Client: The target is an XRE family transcriptional regulator from Enterococcus: MDKGVADIVKIKQVLKQESVKSLVEGTGLSKSTISSLKSGTRKVEKLNLSAAIKLTEYSDQVFRPIIEIWGEKPKK

The starting antibody Fv, numbered sequentially along each chain, is: VH: QVQLVQSGAEVKKPGASVKVSCKASGYTSNTLDANWVRQAPGQGLEWMGEIHFRYDITYYDEKFQGRVTMTRDTSISTAYMELSRLRSDDTAVYYCARDVLILLKREDYWGQGTTVTVSS VL: DIQMTQSPSFLSASVGDRVTITCRASQSISDSLAWYQQKPEKAPKRLIYKASNLASGVPSRFSGSGSGTEFTLTISSLQPEDFATYYCQQRTYTTATFGQGTKLEIK

Co-folded model of the target and the binder:
Amino acid sequence: MDKGVADIVKIKQVLKQESVKSLVEGTGLSKSTISSLKSGTRKVEKLNLSAAIKLTEYSDQVFRPIIEIWGEKPKK
Amino acid sequence: QVQLVQSGAEVKKPGASVKVSCKASGYTSNTLDANWVRQAPGQGLEWMGEIHFRYDITYYDEKFQGRVTMTRDTSISTAYMELSRLRSDDTAVYYCARDVLILLKREDYWGQGTTVTVSS
Amino acid sequence: DIQMTQSPSFLSASVGDRVTITCRASQSISDSLAWYQQKPEKAPKRLIYKASNLASGVPSRFSGSGSGTEFTLTISSLQPEDFATYYCQQRTYTTATFGQGTKLEIK
């Protein structure tokens, strides 16, 4: 049904910047999974596809890039 | 349960400023945005702007650019909206609305509203 | 700037009726549209997000459809608690815009 995306760069970014509590709450992945990924005892490249997709989607929802579009002015 | 509690009603004179607060209590570890929406008496909803709660990025509607400042304090889970150089047509109920990400779904919560009355 | 226009502005209907409210964007917003319900003296409540997804706790008699520039909110069998004002809202860019609202009254 839905096409999932797994992006290792985005996954590593959210693991670096987000708390364990936020990642568990936002993705539904277990505390032990998130903690081991943040510590490095579990490798991101070894994640099952479902978990990788969830972390990627989390990243897409949490990180909104600053967008400067022609005709729109950034906040001073 | 998540609750958003806004600061109390304010009565202001034209030319003054008002700062409304919006504190989240309960389970809010994943707050993404705080949006400010106002509603003049008998009128529709008017989006004023938003602040990304974690990364402190703001977007304001053009109508309020130059008069509005949105800030937040992540340590007390509180968002603020300050509107300066008040006019009588700024009389409205000001709502905060905050999105929380739970199981990859955005859930919205609204404060009770803060009545700001601007009268000469 | 994206303008959002709702129609009708007022709607009078009876309990049990099927009701449709439309929302038009001045340019394509893909599926980035939400529907809100507001009762007097209350904060708004989100009913629909991403054009067609029911928000948590919203009765299944509510449904949303559309993409691009034209969107509809449908209430399949109107209930007494559904008399309220309904707003669409877009959020495809760095700004958001509400429609002007549709007041749904009992007839």
């Amino acid at each position: 049904m839905d096409k999932g995306v797994a992006d290792i760069v985005k996954i590593k970014q959210v693991l670096k910047q987000e708390s364990v509590k936020s990642l568990v709450e936002g993705t539904g992945l277990s505390k032990s999974t998130i903690s081991s990924l943040k510590s490095g005892t579990r490798k991101v490249e070894k994640l099952n596809l479902s978990a990788a997709i969830k972390l990627t989607e989390y990243s897409d929802q949490v990180f909104r890039p600053i967008i400067e579009i022609w005709g729109e002015k950034p906040k001073k | 349960q998540v609750q958003l509690v806004q600061s109390g009603a304010e009565v202001k004179k034209p030319g003054a400023s008002v700062k409304v607060s919006c504190k989240a209590s309960g389970y809010t570890s994943n707050t993404l945005d705080a949006n400010w929406v106002r509603q003049a008496p008998g009128q529709g909803l008017e989006w004023m702007g938003e602040i990304h709660f974690r990364y402190d990025i703001t977007y304001y509607d053009e109508k309020f650019q130059g008069r509005v400042t949105m800030t937040r304090d992540t340590s007390i889970s509180t968002a603020y909206m300050e509107l300066s150089r008040l006019r009588s047509d700024d009389t409205a109920v000001y709502y905060c609305a905050r999105d929380v990400l739970i199981l990859l779904k955005r859930e919205d919560y609204w404060g009770q509203g803060t009545t700001v009355t601007v009268s000469s | 700037d994206i303008q959002m226009t709702q129609s009708p502005s007022f709607l009078s209907a009876s309990v049990g009726d099927r009701v449709t409210i439309t929302c038009r964007a001045s340019q394509s917003i893909s599926d980035s549209l939400a529907w809100y319900q507001q009762k007097p003296e209350k904060a708004p409540k989100r009913l629909i997000y991403k054009a067609s997804n029911l928000a948590s706790g919203v009765p299944s008699r509510f449904s949303g459809s559309g993409s691009g520039t034209e969107f509809t909110l449908t209430i399949s069998s109107l209930q007494p608690e559904d008399f309220a004002t309904y707003y669409c809202q877009q959020r495809t860019y760095t700004t958001a815009t509400f429609g002007q609202g549709t007041k749904l009254e009992i007839k």

Consultant: Every structure and binding effect here is a computed prediction, not a measurement.

Client: What does VH L32M+R54T+I102R do? On the target, Val62 meets VH Leu32, Glu18 forms a salt bridge with VH Arg54, and Glu25 and Gly26 graze VH Ile102.

Consultant: Predicted affinity decreases sharply. No reliable pose emerges, so losing the salt bridge is only one possible cause.

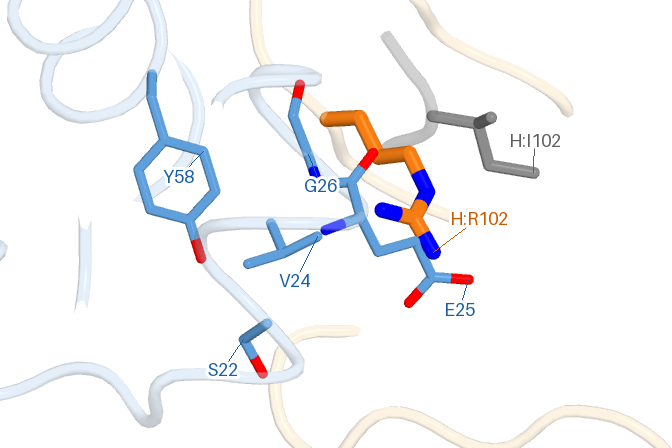
VH I102R near target Glu25 and Gly26, with the old side chain gray, the new orange and the target blue. These views use one predicted model apiece and draw its polar contacts as dashes; the text goes by what most predictions agree on, which may be fewer bonds.

Client: And VH L32D+Y55F+L101I? The old residues contact target Val62, Glu18 and Phe63, and Tyr58 and Gln61, respectively.

Consultant: This is expected to hurt badly. The pose is uncertain, but placing charged aspartate against a nonpolar valine is plausibly costly.

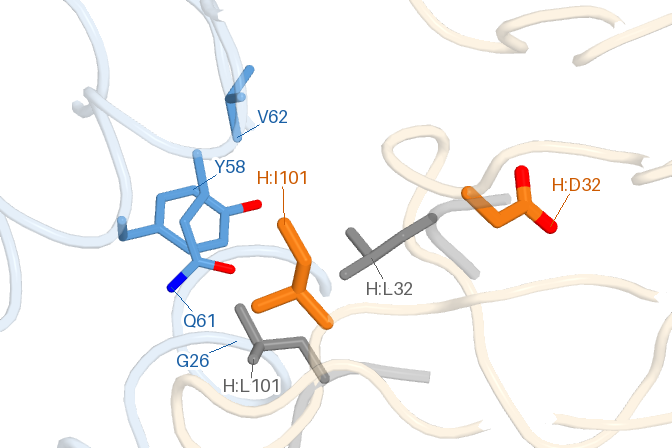
VH L101I and L32D beside target Tyr58, Gln61 and Val62.

Client: What about VH H52W+D99F+L103N? VH His52 grazes target Val62, VH Asp99 has no steady partner, and VH Leu103 makes backbone hydrogen bonds with target Glu25 and Gly26.

Consultant: Predicted affinity increases, and this becomes the working design. VH Trp52 rests against target Pro65, VH Asn103 keeps the backbone bonds, and VH Phe99 finds no partner. The broad tryptophan ring may improve packing, though no change is isolated.

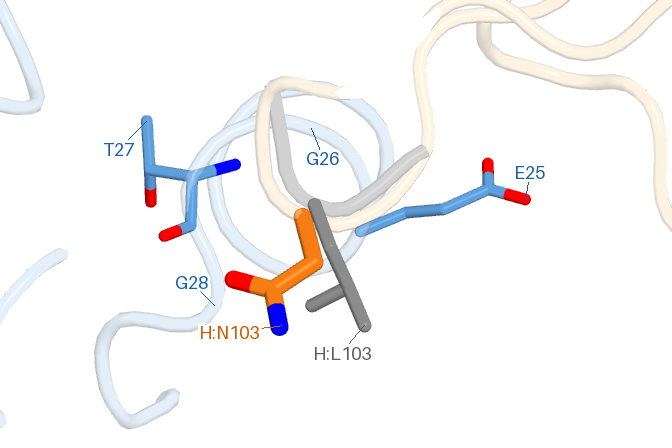
VH L103N alongside target Glu25 through Gly28.

Client: From there, VH N30H+Y55M with VL T94W? VH Asn30 touches target Ser22 and hydrogen-bonds to Tyr58, VH Tyr55 covers target Phe63 and Ile66, and VL Thr94 lacks steady contacts.

Consultant: The variant is predicted to bind more weakly. VL Trp94 reaches the target's C-terminal stretch, but that apparently cannot offset losing the bond to target Tyr58 and the packing around Phe63, Pro65 and Ile66.

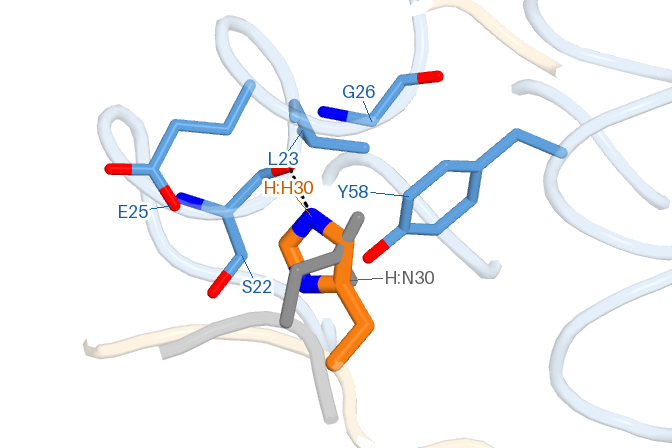
VH N30H near target Ser22, Gly26 and Tyr58.

Client: How does VH Y27E+L104A fare? VH Tyr27 contacts target Lys21 and Glu25, while VH Leu104 nestles among target Thr27, Lys54, Glu57 and Tyr58.

Consultant: It is predicted to destabilize the complex greatly, leaving no trustworthy pose. Alanine probably underfills that pocket, and glutamate may repel target Glu25.

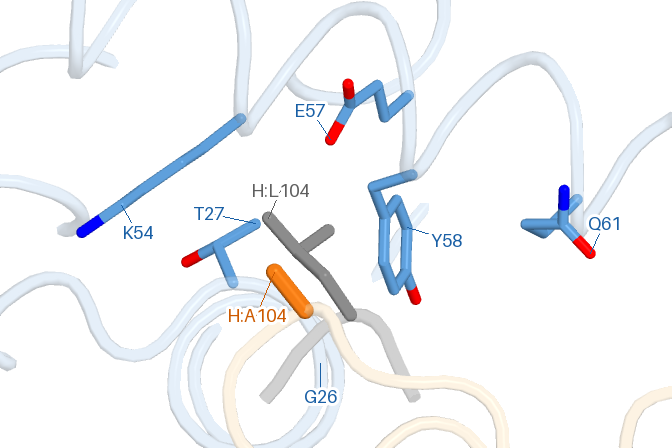
VH L104A among target Thr27, Lys54, Glu57 and Tyr58.

Client: And VH N30Y+W52I+R54S? VH Asn30 and Arg54 both hydrogen-bond to target Tyr58, the arginine also pairs with target Glu18, and VH Trp52 meets target Pro65.

Consultant: Predicted affinity decreases steeply. VH Tyr30 and Ser54 retain packing, but those polar bonds vanish and VH Ile52 loses contact. Together, these losses probably loosen the grip.

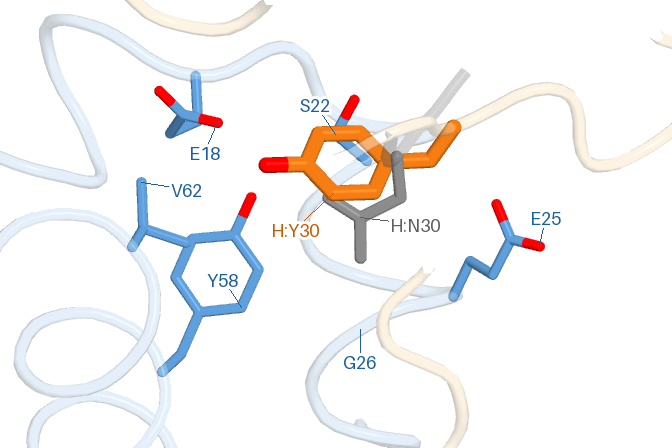
VH N30Y near target Ser22 and Tyr58.

Client: What of VH R54I+Y55I+N103H? These replace the partners of target Glu18 and Tyr58, of Phe63 and Ile66, and of the Glu25–Gly26 backbone.

Consultant: The set is predicted to be harmful. VH Ile55 adds target Pro65 and VH His103 adds target Gly28, but the pose moves. Losing the salt bridge and both bonds to target Tyr58 likely outweighs the extra packing.

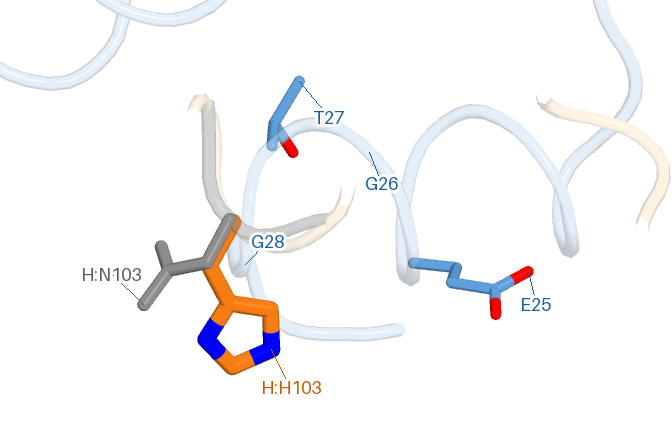
VH N103H beside target Glu25 through Gly28.

Client: How about VH S29F+Y55K with VL Y93S? VH Ser29 touches target Lys21 and hydrogen-bonds to Glu25, VH Tyr55 covers target Phe63 and Ile66, and VL Tyr93 has no steady partner.

Consultant: Predicted affinity is about unchanged, so the working design stays. VH Phe29 spreads over target Lys21, Ser22 and Glu25, VH Lys55 disengages, and VH Asp33 pairs with target Arg64. Gains and losses may cancel.

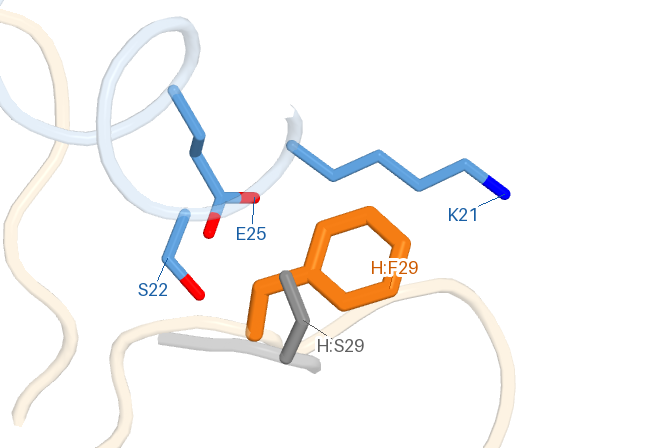
VH S29F by target Lys21, Ser22 and Glu25.

Client: And VH Y55R+V100I? The tyrosine lies against target Phe63 and Ile66, and the valine brushes target Glu25.

Consultant: This variant is predicted to bind more tightly and becomes the working design. Neither new residue holds a steady contact, so the benefit may be indirect. In a shifted pose, VH Ser29 gains packing with target Ser22 and a backbone bond to Glu25, while VH Asn30 settles against target Tyr58.

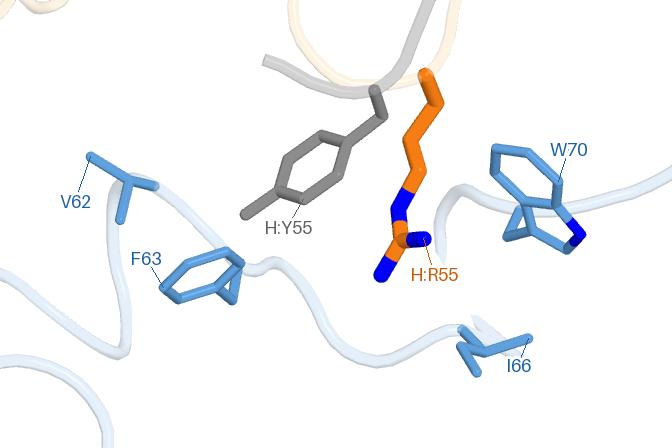
VH Y55R with target Phe63 and Ile66.

Client: What happens with VH I100R+R106A? VH Ile100 has no steady partner, and VH Arg106 sits near the similarly charged target Arg64.

Consultant: Binding is predicted to be much weaker. The repulsion goes, but VH Arg100 only grazes target Glu25. The accompanying shift may be responsible: VH Ser29 gives up its new contacts, and VH Arg54 its bond to target Tyr58.

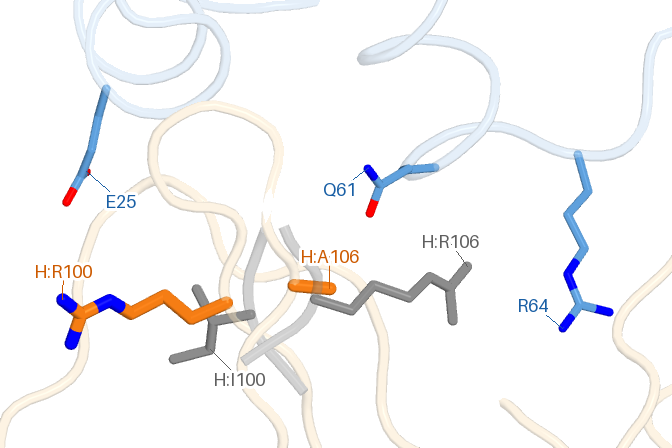
VH R106A and I100R with target Glu25, Gln61 and Arg64.

Client: And VH I57E+I100R, where neither isoleucine steadily touches the target?

Consultant: That is expected to hurt. VH Glu57 stays unengaged, while VH Arg100 forms a salt bridge with target Glu25. VH Ser29 loses its bonds to that glutamate, suggesting that arginine here disturbs an existing network.

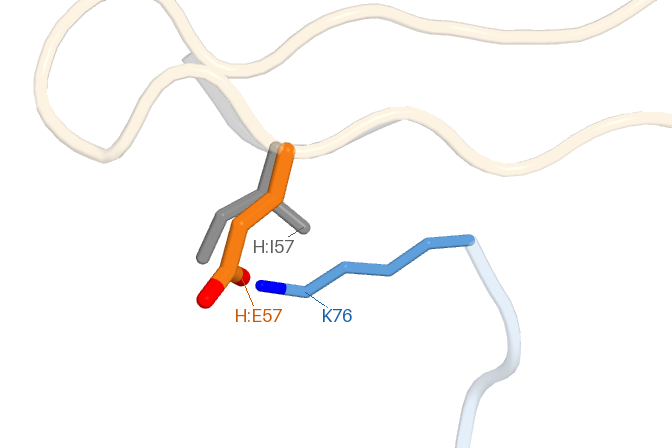
VH I57E with target Lys76.

Client: What about VH L32I with VL Y93W+T94N? The leucine sits against target Val62, and neither VL residue has a steady contact.

Consultant: Predicted affinity decreases. VH Ile32 and VL Trp93 merely skim the target, and VH Arg54 loses its bond to target Tyr58 as the pose moves. Isoleucine, branching nearer the backbone, may fit less well than leucine.

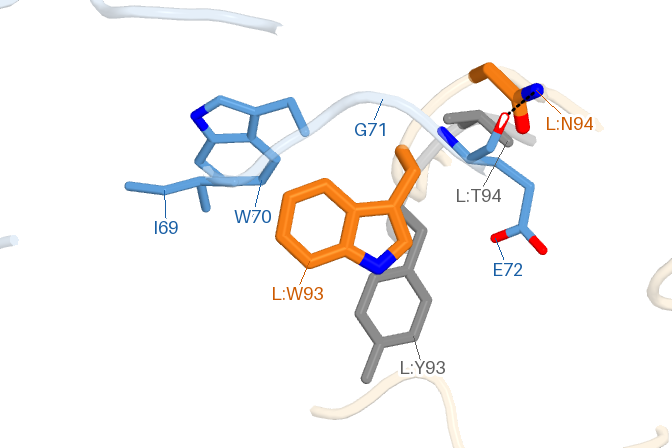
VL Y93W and T94N near target Ile69 through Glu72.

Client: And VH D33E+R106A with VL Y93W? VH Arg106 lies near target Arg64, and the other two lack steady contacts.

Consultant: The combination is predicted to destabilize the complex. VH Glu33 forms a salt bridge with target Arg64, and VL Trp93 meets target Pro74. The pose shifts, but these attractive contacts don't explain the result.

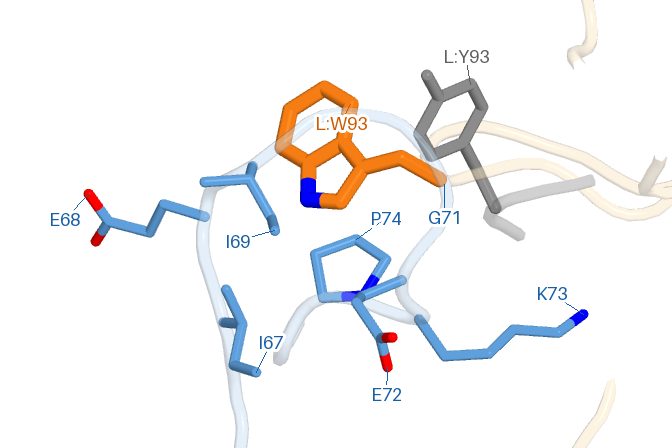
VL Y93W near target Glu72, Lys73 and Pro74.

Client: What if it is just VH L32I with VL Y93W, replacing a partner of target Val62 and an unengaged tyrosine?

Consultant: Weaker binding is predicted. VL Trp93 lies against target Ile66, Trp70 and Glu72 through Pro74, yet VH Ile32 loses target Val62. That packing may matter more than coverage of the tail.

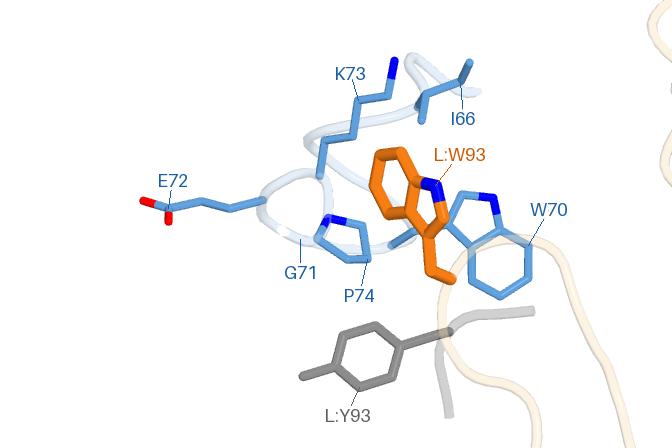
VL Y93W with target Ile66, Trp70 and Pro74.

Client: How about VH Y27T+S29D+T58V? VH Tyr27 and Ser29 contact target Glu25, the serine also meets target Ser22, and VH Thr58 has no steady partner.

Consultant: It is predicted to be harmless but no better, and isn't kept. The hold on target Glu25 fades, perhaps offset by VH Asp29 hydrogen-bonding to target Ser22 and by new packing elsewhere.

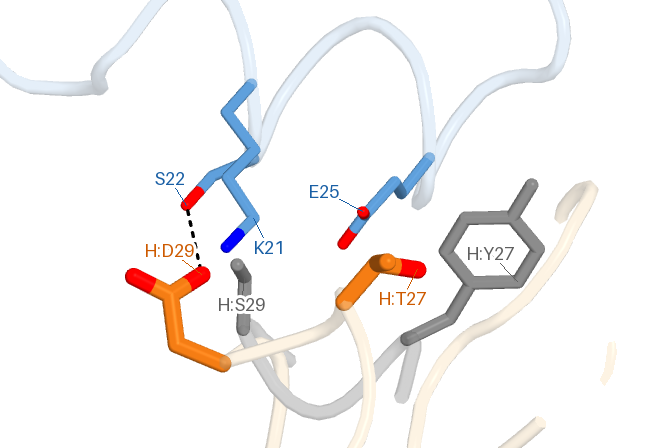
VH S29D and Y27T by target Lys21, Ser22 and Glu25.

Client: And VH W52Q+L104Y? The tryptophan now leans on target Arg64, and the leucine fills the pocket by target Thr27 and Tyr58.

Consultant: This is expected to hurt severely. No dependable pose emerges. Tyrosine may be too bulky for the pocket, though losing the tryptophan could contribute.

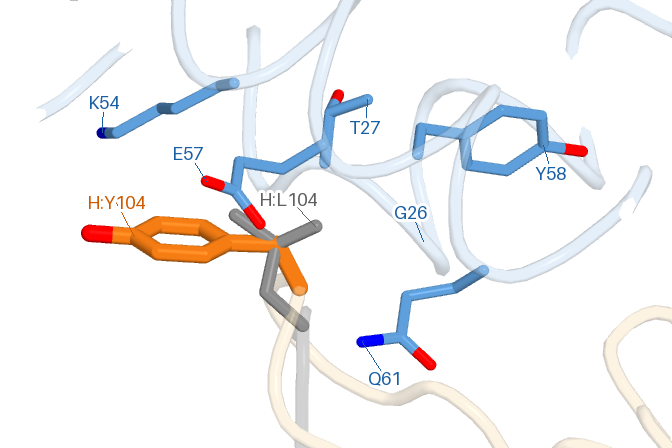
VH L104Y among target Thr27, Lys54, Glu57 and Tyr58.

Client: Which design is best overall?

Consultant: The one carrying VH H52W+Y55R+D99F+V100I+L103N. It is predicted to bind far more tightly than the start, with moderate confidence in its interface: VH: QVQLVQSGAEVKKPGASVKVSCKASGYTSNTLDANWVRQAPGQGLEWMGEIWFRRDITYYDEKFQGRVTMTRDTSISTAYMELSRLRSDDTAVYYCARFILINLKREDYWGQGTTVTVSS VL: DIQMTQSPSFLSASVGDRVTITCRASQSISDSLAWYQQKPEKAPKRLIYKASNLASGVPSRFSGSGSGTEFTLTISSLQPEDFATYYCQQRTYTTATFGQGTKLEIK

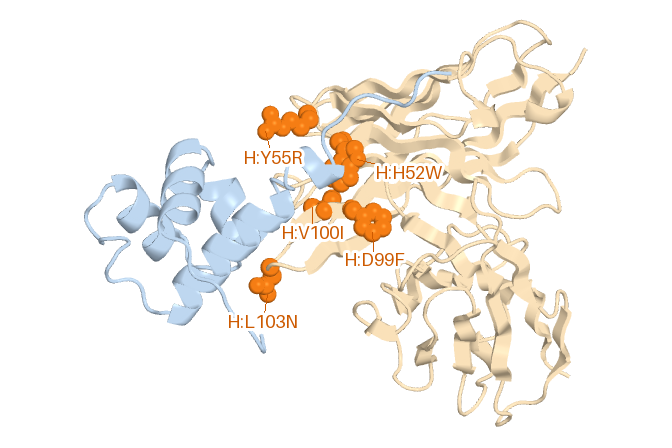
The final complex, with the target pale blue, the binder pale orange and changed side chains as orange spheres.

Client: So what does this target want from a binder?

Consultant: The predictions favor a VH grip on the target's helices. In CDR-H3, that means leucine at VH 104 in the pocket of target Thr27, Lys54, Glu57 and Tyr58, and leucine at VH 101 against target Tyr58 and Gln61. VH 103 bonds through its backbone, which several side chains preserve.

They also favor VH Leu32 against target Val62, a large ring at VH 52, and a polar network: VH Asn30 and Arg54 bonding to target Tyr58, with the arginine also pairing with target Glu18. VH 29 and 55 appear more tolerant.

They disfavor resizing VH Leu104, replacing VH Asn30, Leu32 or Arg54, and putting arginine at VH 100. Variants that reach the target's tail with VL tryptophans or remove VH Arg106 also fare worse. Because changes come in groups, each single-position preference remains an inference.